Designing a minibinder against a Bacteroidales methyltransferase

An exposed strand flanked by aromatic and charged side chains poses a mixed chemical problem: a partner must satisfy backbone hydrogen bonds and cover nonpolar surface without cutting charges off from water. Here, such a site lay on a class I SAM-dependent methyltransferase from Bacteroidales, and the partner was a 74-residue minibinder.

Target sequence: MDNTLSKAFFANMAKNQPDQKSVKINSFNDYTQYDVDFILKYASQNTSVLDVASGTGLIINKLYDKVKDITAVELFTDFSKFIVEAPNVIVVNQDVAKFDTKKTFDLVTMFGIMQYFNEEESREIYKKYFNFVKKGGTIIVKGQLGVKEDVTVSGFSEELKTNYYSQYRFKEKEIEMIESAGFNNSQLFDIYPKECNRWENTHFYAIVANKP

Starting binder sequence: MKKIILTDKNGRESIIKYTSTELSWYFPPGMADFFPEMMSRFMSSGSLDSDEIEKLVRDFFANDEDVEVTFEED

A model of the two together, with the target as the first chain:
Amino acid sequence: MDNTLSKAFFANMAKNQPDQKSVKINSFNDYTQYDVDFILKYASQNTSVLDVASGTGLIINKLYDKVKDITAVELFTDFSKFIVEAPNVIVVNQDVAKFDTKKTFDLVTMFGIMQYFNEEESREIYKKYFNFVKKGGTIIVKGQLGVKEDVTVSGFSEELKTNYYSQYRFKEKEIEMIESAGFNNSQLFDIYPKECNRWENTHFYAIVANKP
Amino acid sequence: MKKIILTDKNGRESIIKYTSTELSWYFPPGMADFFPEMMSRFMSSGSLDSDEIEKLVRDFFANDEDVEVTFEED
């Protein structure tokens, strides 16, 4: 899969959805508090967080005053403009795959992003971001994953000249990819209400792993 | 393989194809007015359950008399 094509889709969406509420609110998208509650099991006022592909800041805007600091990586300024302006929040408008820093973090969060990278790209991202986690630190990866096998979504609109691609990789494959990057002690969690997993072949999962 | 065919009043066809592990689509010119909205709903649902996909498409076009929705299975 070529993430470059899905970037065009999200660039168009960012221009057409300038209001945080107009992008996020429907009956199936109000799960932000579940994500925040889960993150807070691994974070405190002493925790430095790197949040990957932060979007409009739905999580950050509920998390920032409960952690030490947040660095938010988000490519599109039309999304990141909704992220709270606070002294402990730094926004970096950069491609997840190109982002680099000398800083290390207690917690790296990847919520709703890894499905847009193919297996090869994802392995490279996990290897790169392993270096941004402090020794003893944590990564949390959350998204839809295949229950038994990989699930692929793709499409094209002639009128909009846009492509879409995502893959909900098999949950055990995603864990293997995270551990091959150097993380260990991986745990898989189902953090949303049971009814949110209405599909037999994909569920919402969070994977938590540690840097030894 | 299951298919959903959306046919407008001019006979132009959009096709949505899916199995338990794959969902794909193609929308020709002139069908774009609903593409971002419908695709946002597909992606928000994250579902490949055929009953959910069929319900989503039926509900989306329920009040659009200019689009005929056909469901096929190979």

All structures and binding outcomes were computational estimates, and none was measured.

In the starting model, the binder's third strand paired through L23, W25 and F27 with the target backbone from T152 to E158. Its first helix lay against target F9, L160 and Y164, and binder E52 formed a salt bridge with target R198. Each variant was built from and compared with the best design so far, called the baseline.

1. P36L was predicted to make the design a far tighter binder. The proline, in the first helix, had no steady target contact, whereas leucine packed against target L160. Binder M31 and A32 also gained backbone hydrogen bonds to target E159. Leucine probably helped by burying nonpolar surface and restoring the backbone NH that proline lacks. This variant became the baseline.

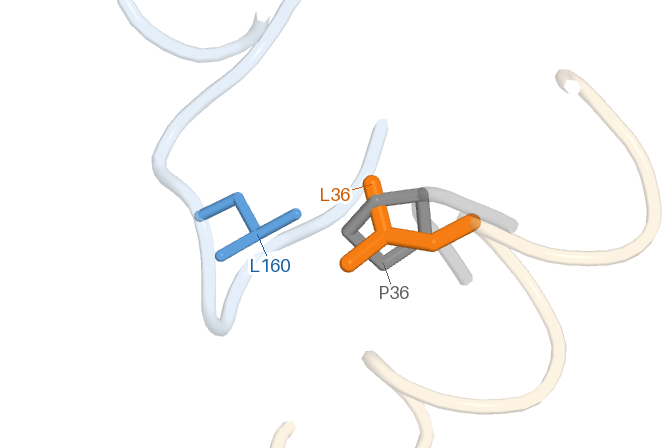
P36L beside target L160, with the old side chain in gray, the new one in orange and target residues in blue. In every panel, a dashed line is a polar contact in that particular model; the discussion ignores those that don't recur across predictions.

2. For E22N with F42A, the predicted binding outlook was negative. Binder strand position 22 only grazed target T152 with either side chain. In the first helix, F42 had rested against target V153, Y164, Y168 and W199, and alanine kept no steady contact. Losing the ring was the likelier cause, although neither substitution was tested alone. The baseline was kept.

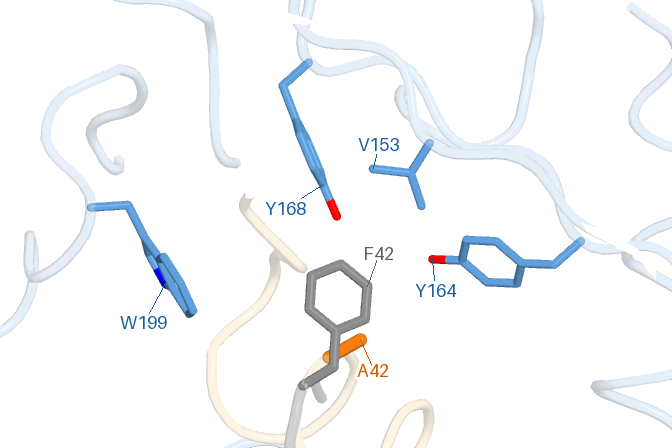
F42A with target V153, Y164, Y168 and W199.

3. With L23I and Y26N, the binder's modelled hold on the target was about unchanged. On the pairing strand, isoleucine kept the backbone bonds to target T152 and S154 but lost contact with V153. Asparagine gave up the tyrosine's packing on target F156 and E158 and its hydrogen bond to E158. Those side-chain contacts appeared dispensable in this combination, but neither substitution was carried forward.

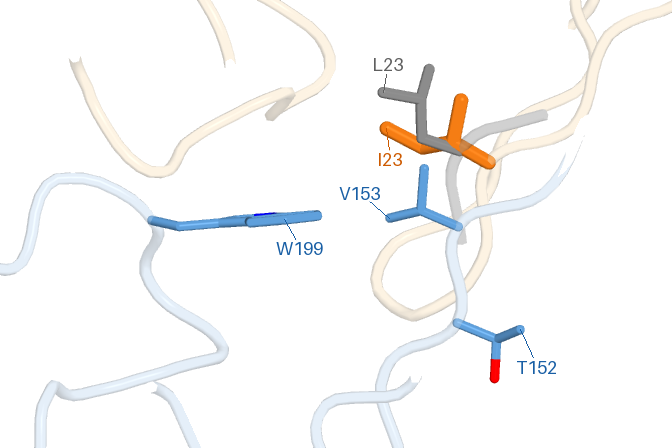
L23I with target T152, V153 and W199.

4. L23N with W25F was predicted to give a far looser binder. Phenylalanine kept the backbone pairing but lost the tryptophan's packing along target V153 to F156 and against Y164. Asparagine put a polar amide beside nonpolar target V153. The binder shifted, and its positions 21 and 23 lost their backbone-to-backbone bonds with target T152. Fraying of the strand may have contributed, though the substitutions' effects could not be separated. Both were discarded.

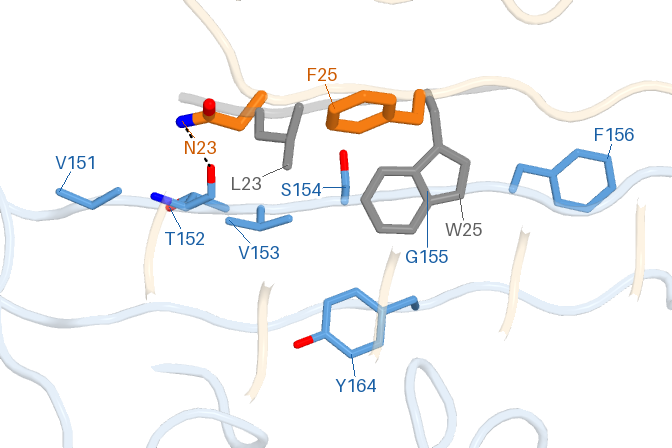
W25F and L23N with target V151 to F156 and Y164.

5. The computed outlook for S44E was neutral. Serine, at the end of the first helix, had only brushed target S27, F28 and N29. Glutamate made a backbone bond to target S27 and lay against F28. These added contacts brought no evident benefit, and the baseline stood.

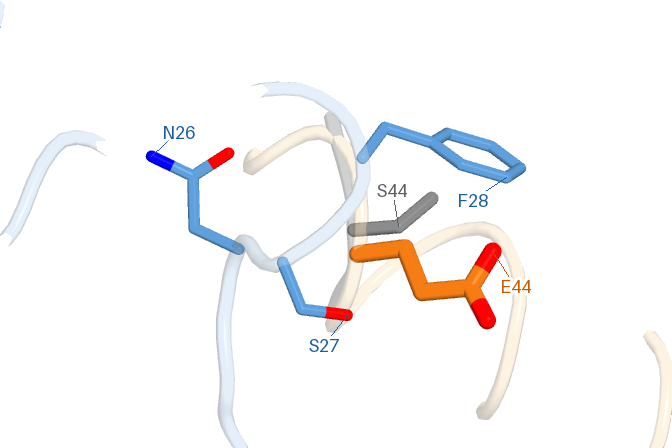
S44E with target N26, S27 and F28.

6. With P29E, the predicted hold stayed much the same. This loop proline had rested on target E158, while glutamate lay against target E159, bringing like charges together. Exposure to water may have softened the repulsion. Proline was retained.

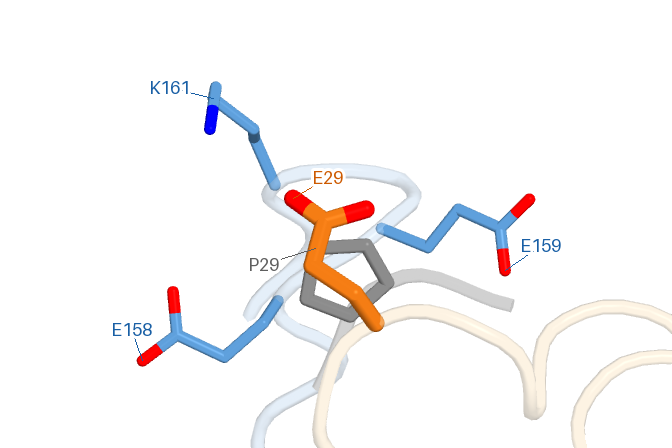
P29E with target E158, E159 and K161.

7. W25S with S40N was predicted to make a tighter binder. Serine lost the tryptophan's packing but preserved the strand pairing and added a hydrogen bond to the backbone of target S154. Helix position 40, previously without steady contact, now just reached target F9 and M13. The binder shifted, and its F35 settled against target G155, F156 and Y164, which the tryptophan had covered. A smaller strand residue may have let the helix approach, but neither substitution could be credited alone. Both joined P36L in the new baseline.

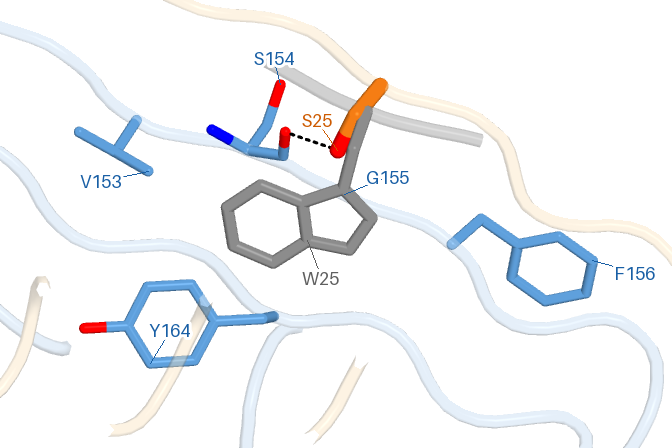
W25S with target V153 to F156 and Y164.

8. For M39Q with M43D, the predicted outlook was strongly negative. Both methionines had projected from the first helix onto target F9 and Y164, with M43 also reaching target F10 and M13. The variant could not be placed reliably on the target. Polar groups probably suited this nonpolar surface poorly, though the pair did not reveal each one's share. Neither was adopted.

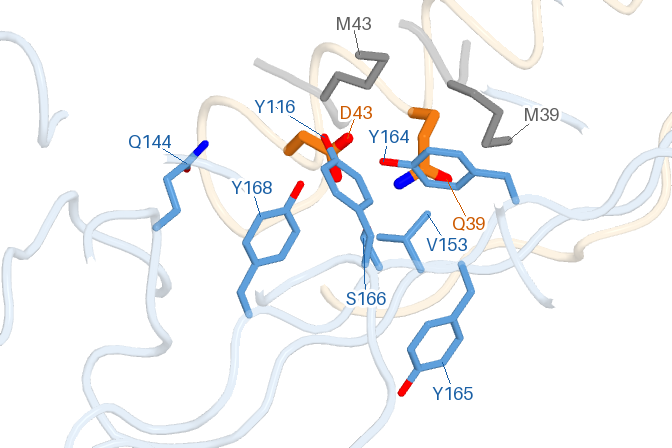
M43D and M39Q laid onto the baseline pose, with target residues including Y116, V153, Y164 and Y168.

9. With A32G and E52N, the modelled hold loosened. In the first helix, glycine kept the backbone bond to target E159 but lost alanine's packing against E159 and L160. In the second, asparagine still touched target W199 but lost the hydrogen bond to it and the salt bridge to target R198. Removing either the methyl group or the charge could have been responsible. The baseline stood.

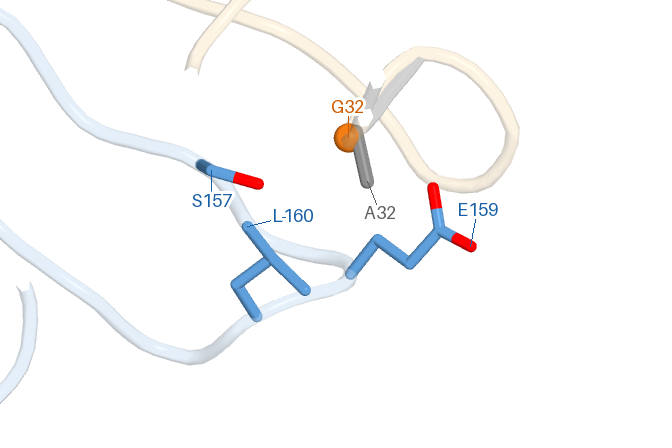
A32G with target S157, E159 and L160.

10. M43D alone was predicted to give a far looser binder. Again no reliable bound arrangement emerged, so this substitution was sufficient to disrupt the modelled interface. Aspartate is short and costly to strip of water, which probably made it a poor replacement for methionine against target F9, F10, M13 and Y164. Methionine was retained.

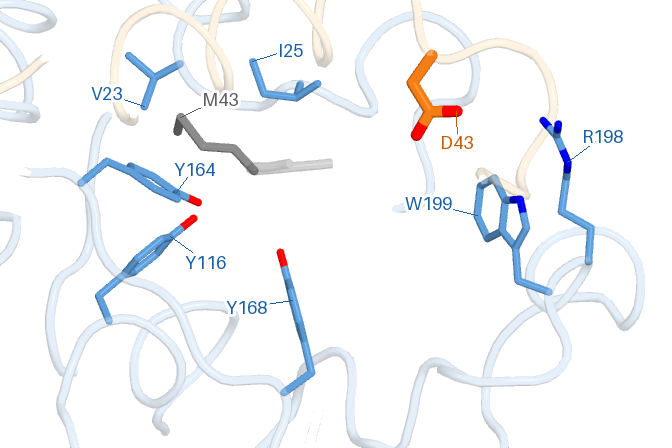
M43D laid onto the baseline pose, with target residues including Y116, Y164, Y168 and W199.

11. The computed outlook for M39Q alone was strongly negative. Glutamine still lay against target F9 and Y164, but binder F35 lost target F9, and binder M43 left target F10 and M13 for Y116. An amide of roughly methionine's length thus appeared to unsettle the surrounding nonpolar cluster, despite new hydrogen bonds nearby. It was not kept.

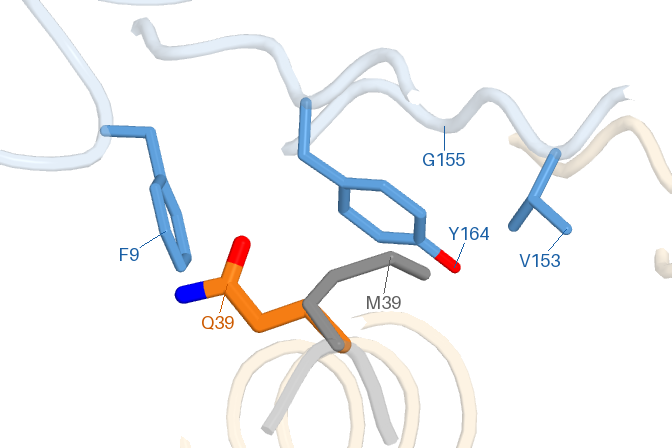
M39Q with target F9, V153, G155 and Y164.

12. With L23V and S44E, the predicted hold weakened. Valine preserved the strand's bonds to target T152 and S154. Glutamate exchanged a backbone bond to target Q144 for contacts with target S27, and binder S47 lost its hydrogen bond to target W199. S44E had been neutral on an earlier baseline, which cast suspicion on valine without isolating it. Both were dropped.

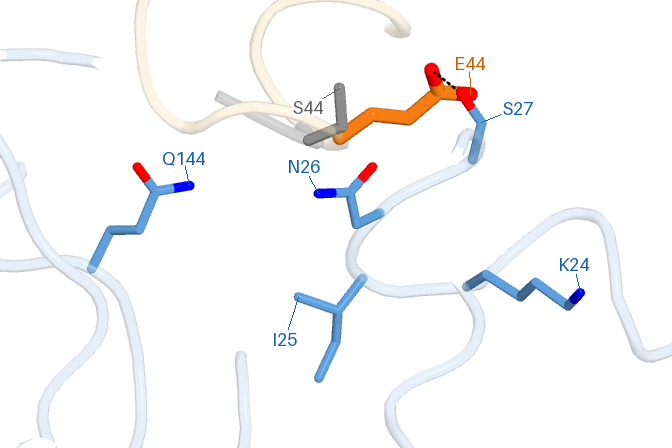
S44E with target K24 to S27 and Q144.

13. L48T was predicted to make a looser binder. Leucine, in the loop after the first helix, had packed against target V151, whereas threonine hydrogen-bonded to target N201. Neighbouring loop bonds rearranged, and binder S47 lost its bond to target W199. The new polar contacts apparently did not repay those losses, and leucine stayed.

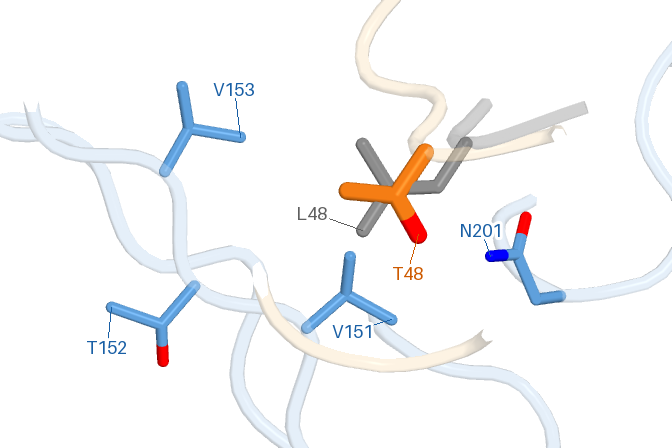
L48T with target V151, T152, V153 and N201.

14. For L23V with M39Q, the predicted outlook was negative. Valine kept the strand pairing and glutamine stayed against target F9 and Y164, but binder F35 lost target Y164, again suggesting a disturbed cluster. The contacts did not explain why the penalty was milder than for M39Q alone. The baseline was unchanged.

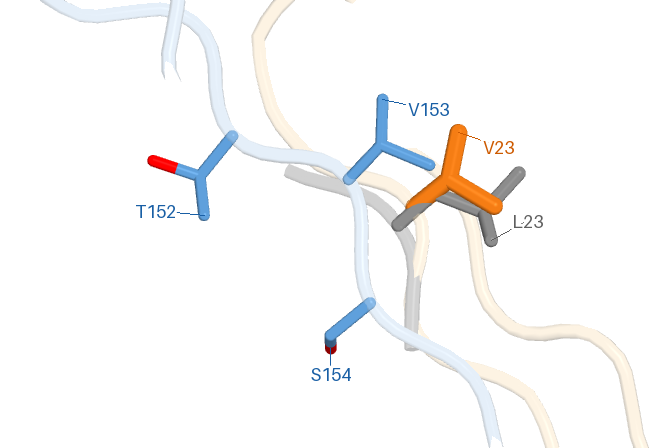
L23V with target T152, V153 and S154.

15. With L23V alone, the modelled hold loosened. Valine retained the backbone bonds to target T152 and S154 and even gained packing against V153, while the backbone bond to target Q144 passed from binder S44 to S45. These contacts offered no clear cause. Branching near the backbone seemed an insufficient explanation, since isoleucine had been tolerated in variant 3. Leucine was kept.

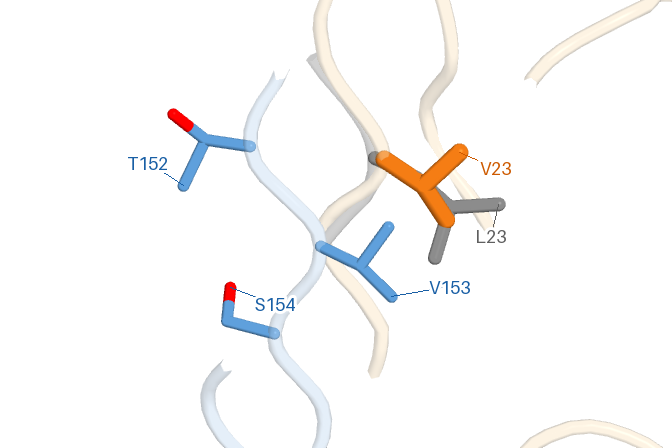
L23V beside target T152, V153 and S154.

16. L23V with L48T was predicted to give a looser binder, as each had separately. Valine touched target V153, and threonine both reached target V151 and bonded to N201. However, binder S45 lost its packing on target W199, and S47 its hydrogen bond to that residue. Both threonine variants therefore suggested that leucine helped to position this loop. Neither substitution was adopted.

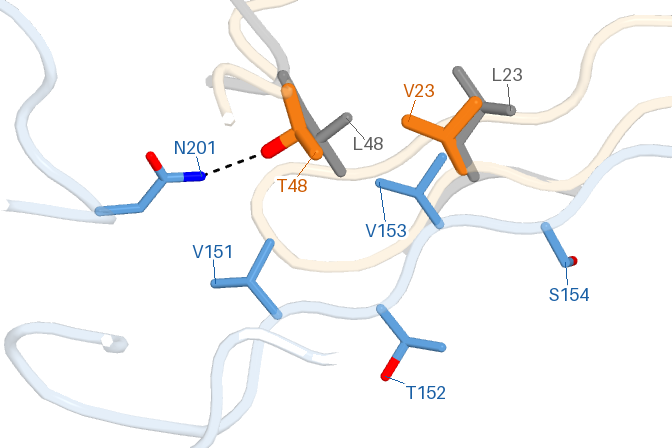
L23V and L48T with target V151 to S154 and N201.

The best design was variant 7, which carried W25S, P36L and S40N. Its interface was modelled with confidence, and it was predicted to bind far more tightly than the starting design.

Final binder sequence: MKKIILTDKNGRESIIKYTSTELSSYFPPGMADFFLEMMNRFMSSGSLDSDEIEKLVRDFFANDEDVEVTFEED

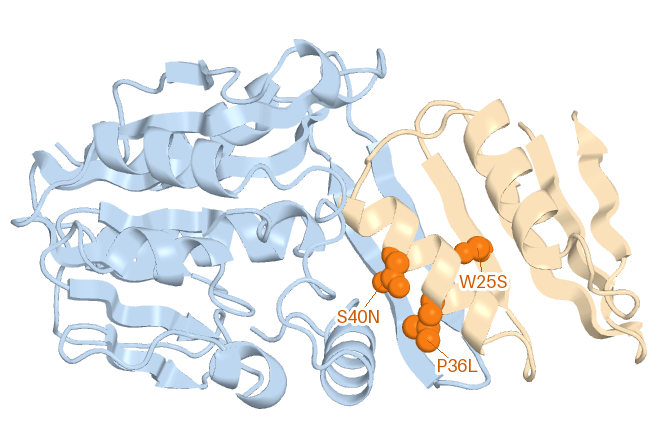
The final complex, with the target in pale blue, the binder in pale orange and the side chains changed by W25S, P36L and S40N as orange spheres.

The predictions favored a binder strand paired with target T152 to E158, beside a helix presenting a nonpolar face to target F9, F10, M13, L160 and Y164. Single substitutions gave the firmest evidence, supporting leucine at binder position 36, methionine at 39 and 43, and leucine at 23 and 48. Paired substitutions suggested, less certainly, a small serine at 25 that left room for F35, an aromatic ring at 42, alanine at 32, and glutamate at 52 facing target R198 and W199. Binder positions 26, 29 and 44 tolerated change on the earlier baseline. The predictions weighed most clearly against polar or charged residues at 39 and 43, proline at 36, and the combination of L23N and W25F, and more moderately against valine at 23 and threonine at 48.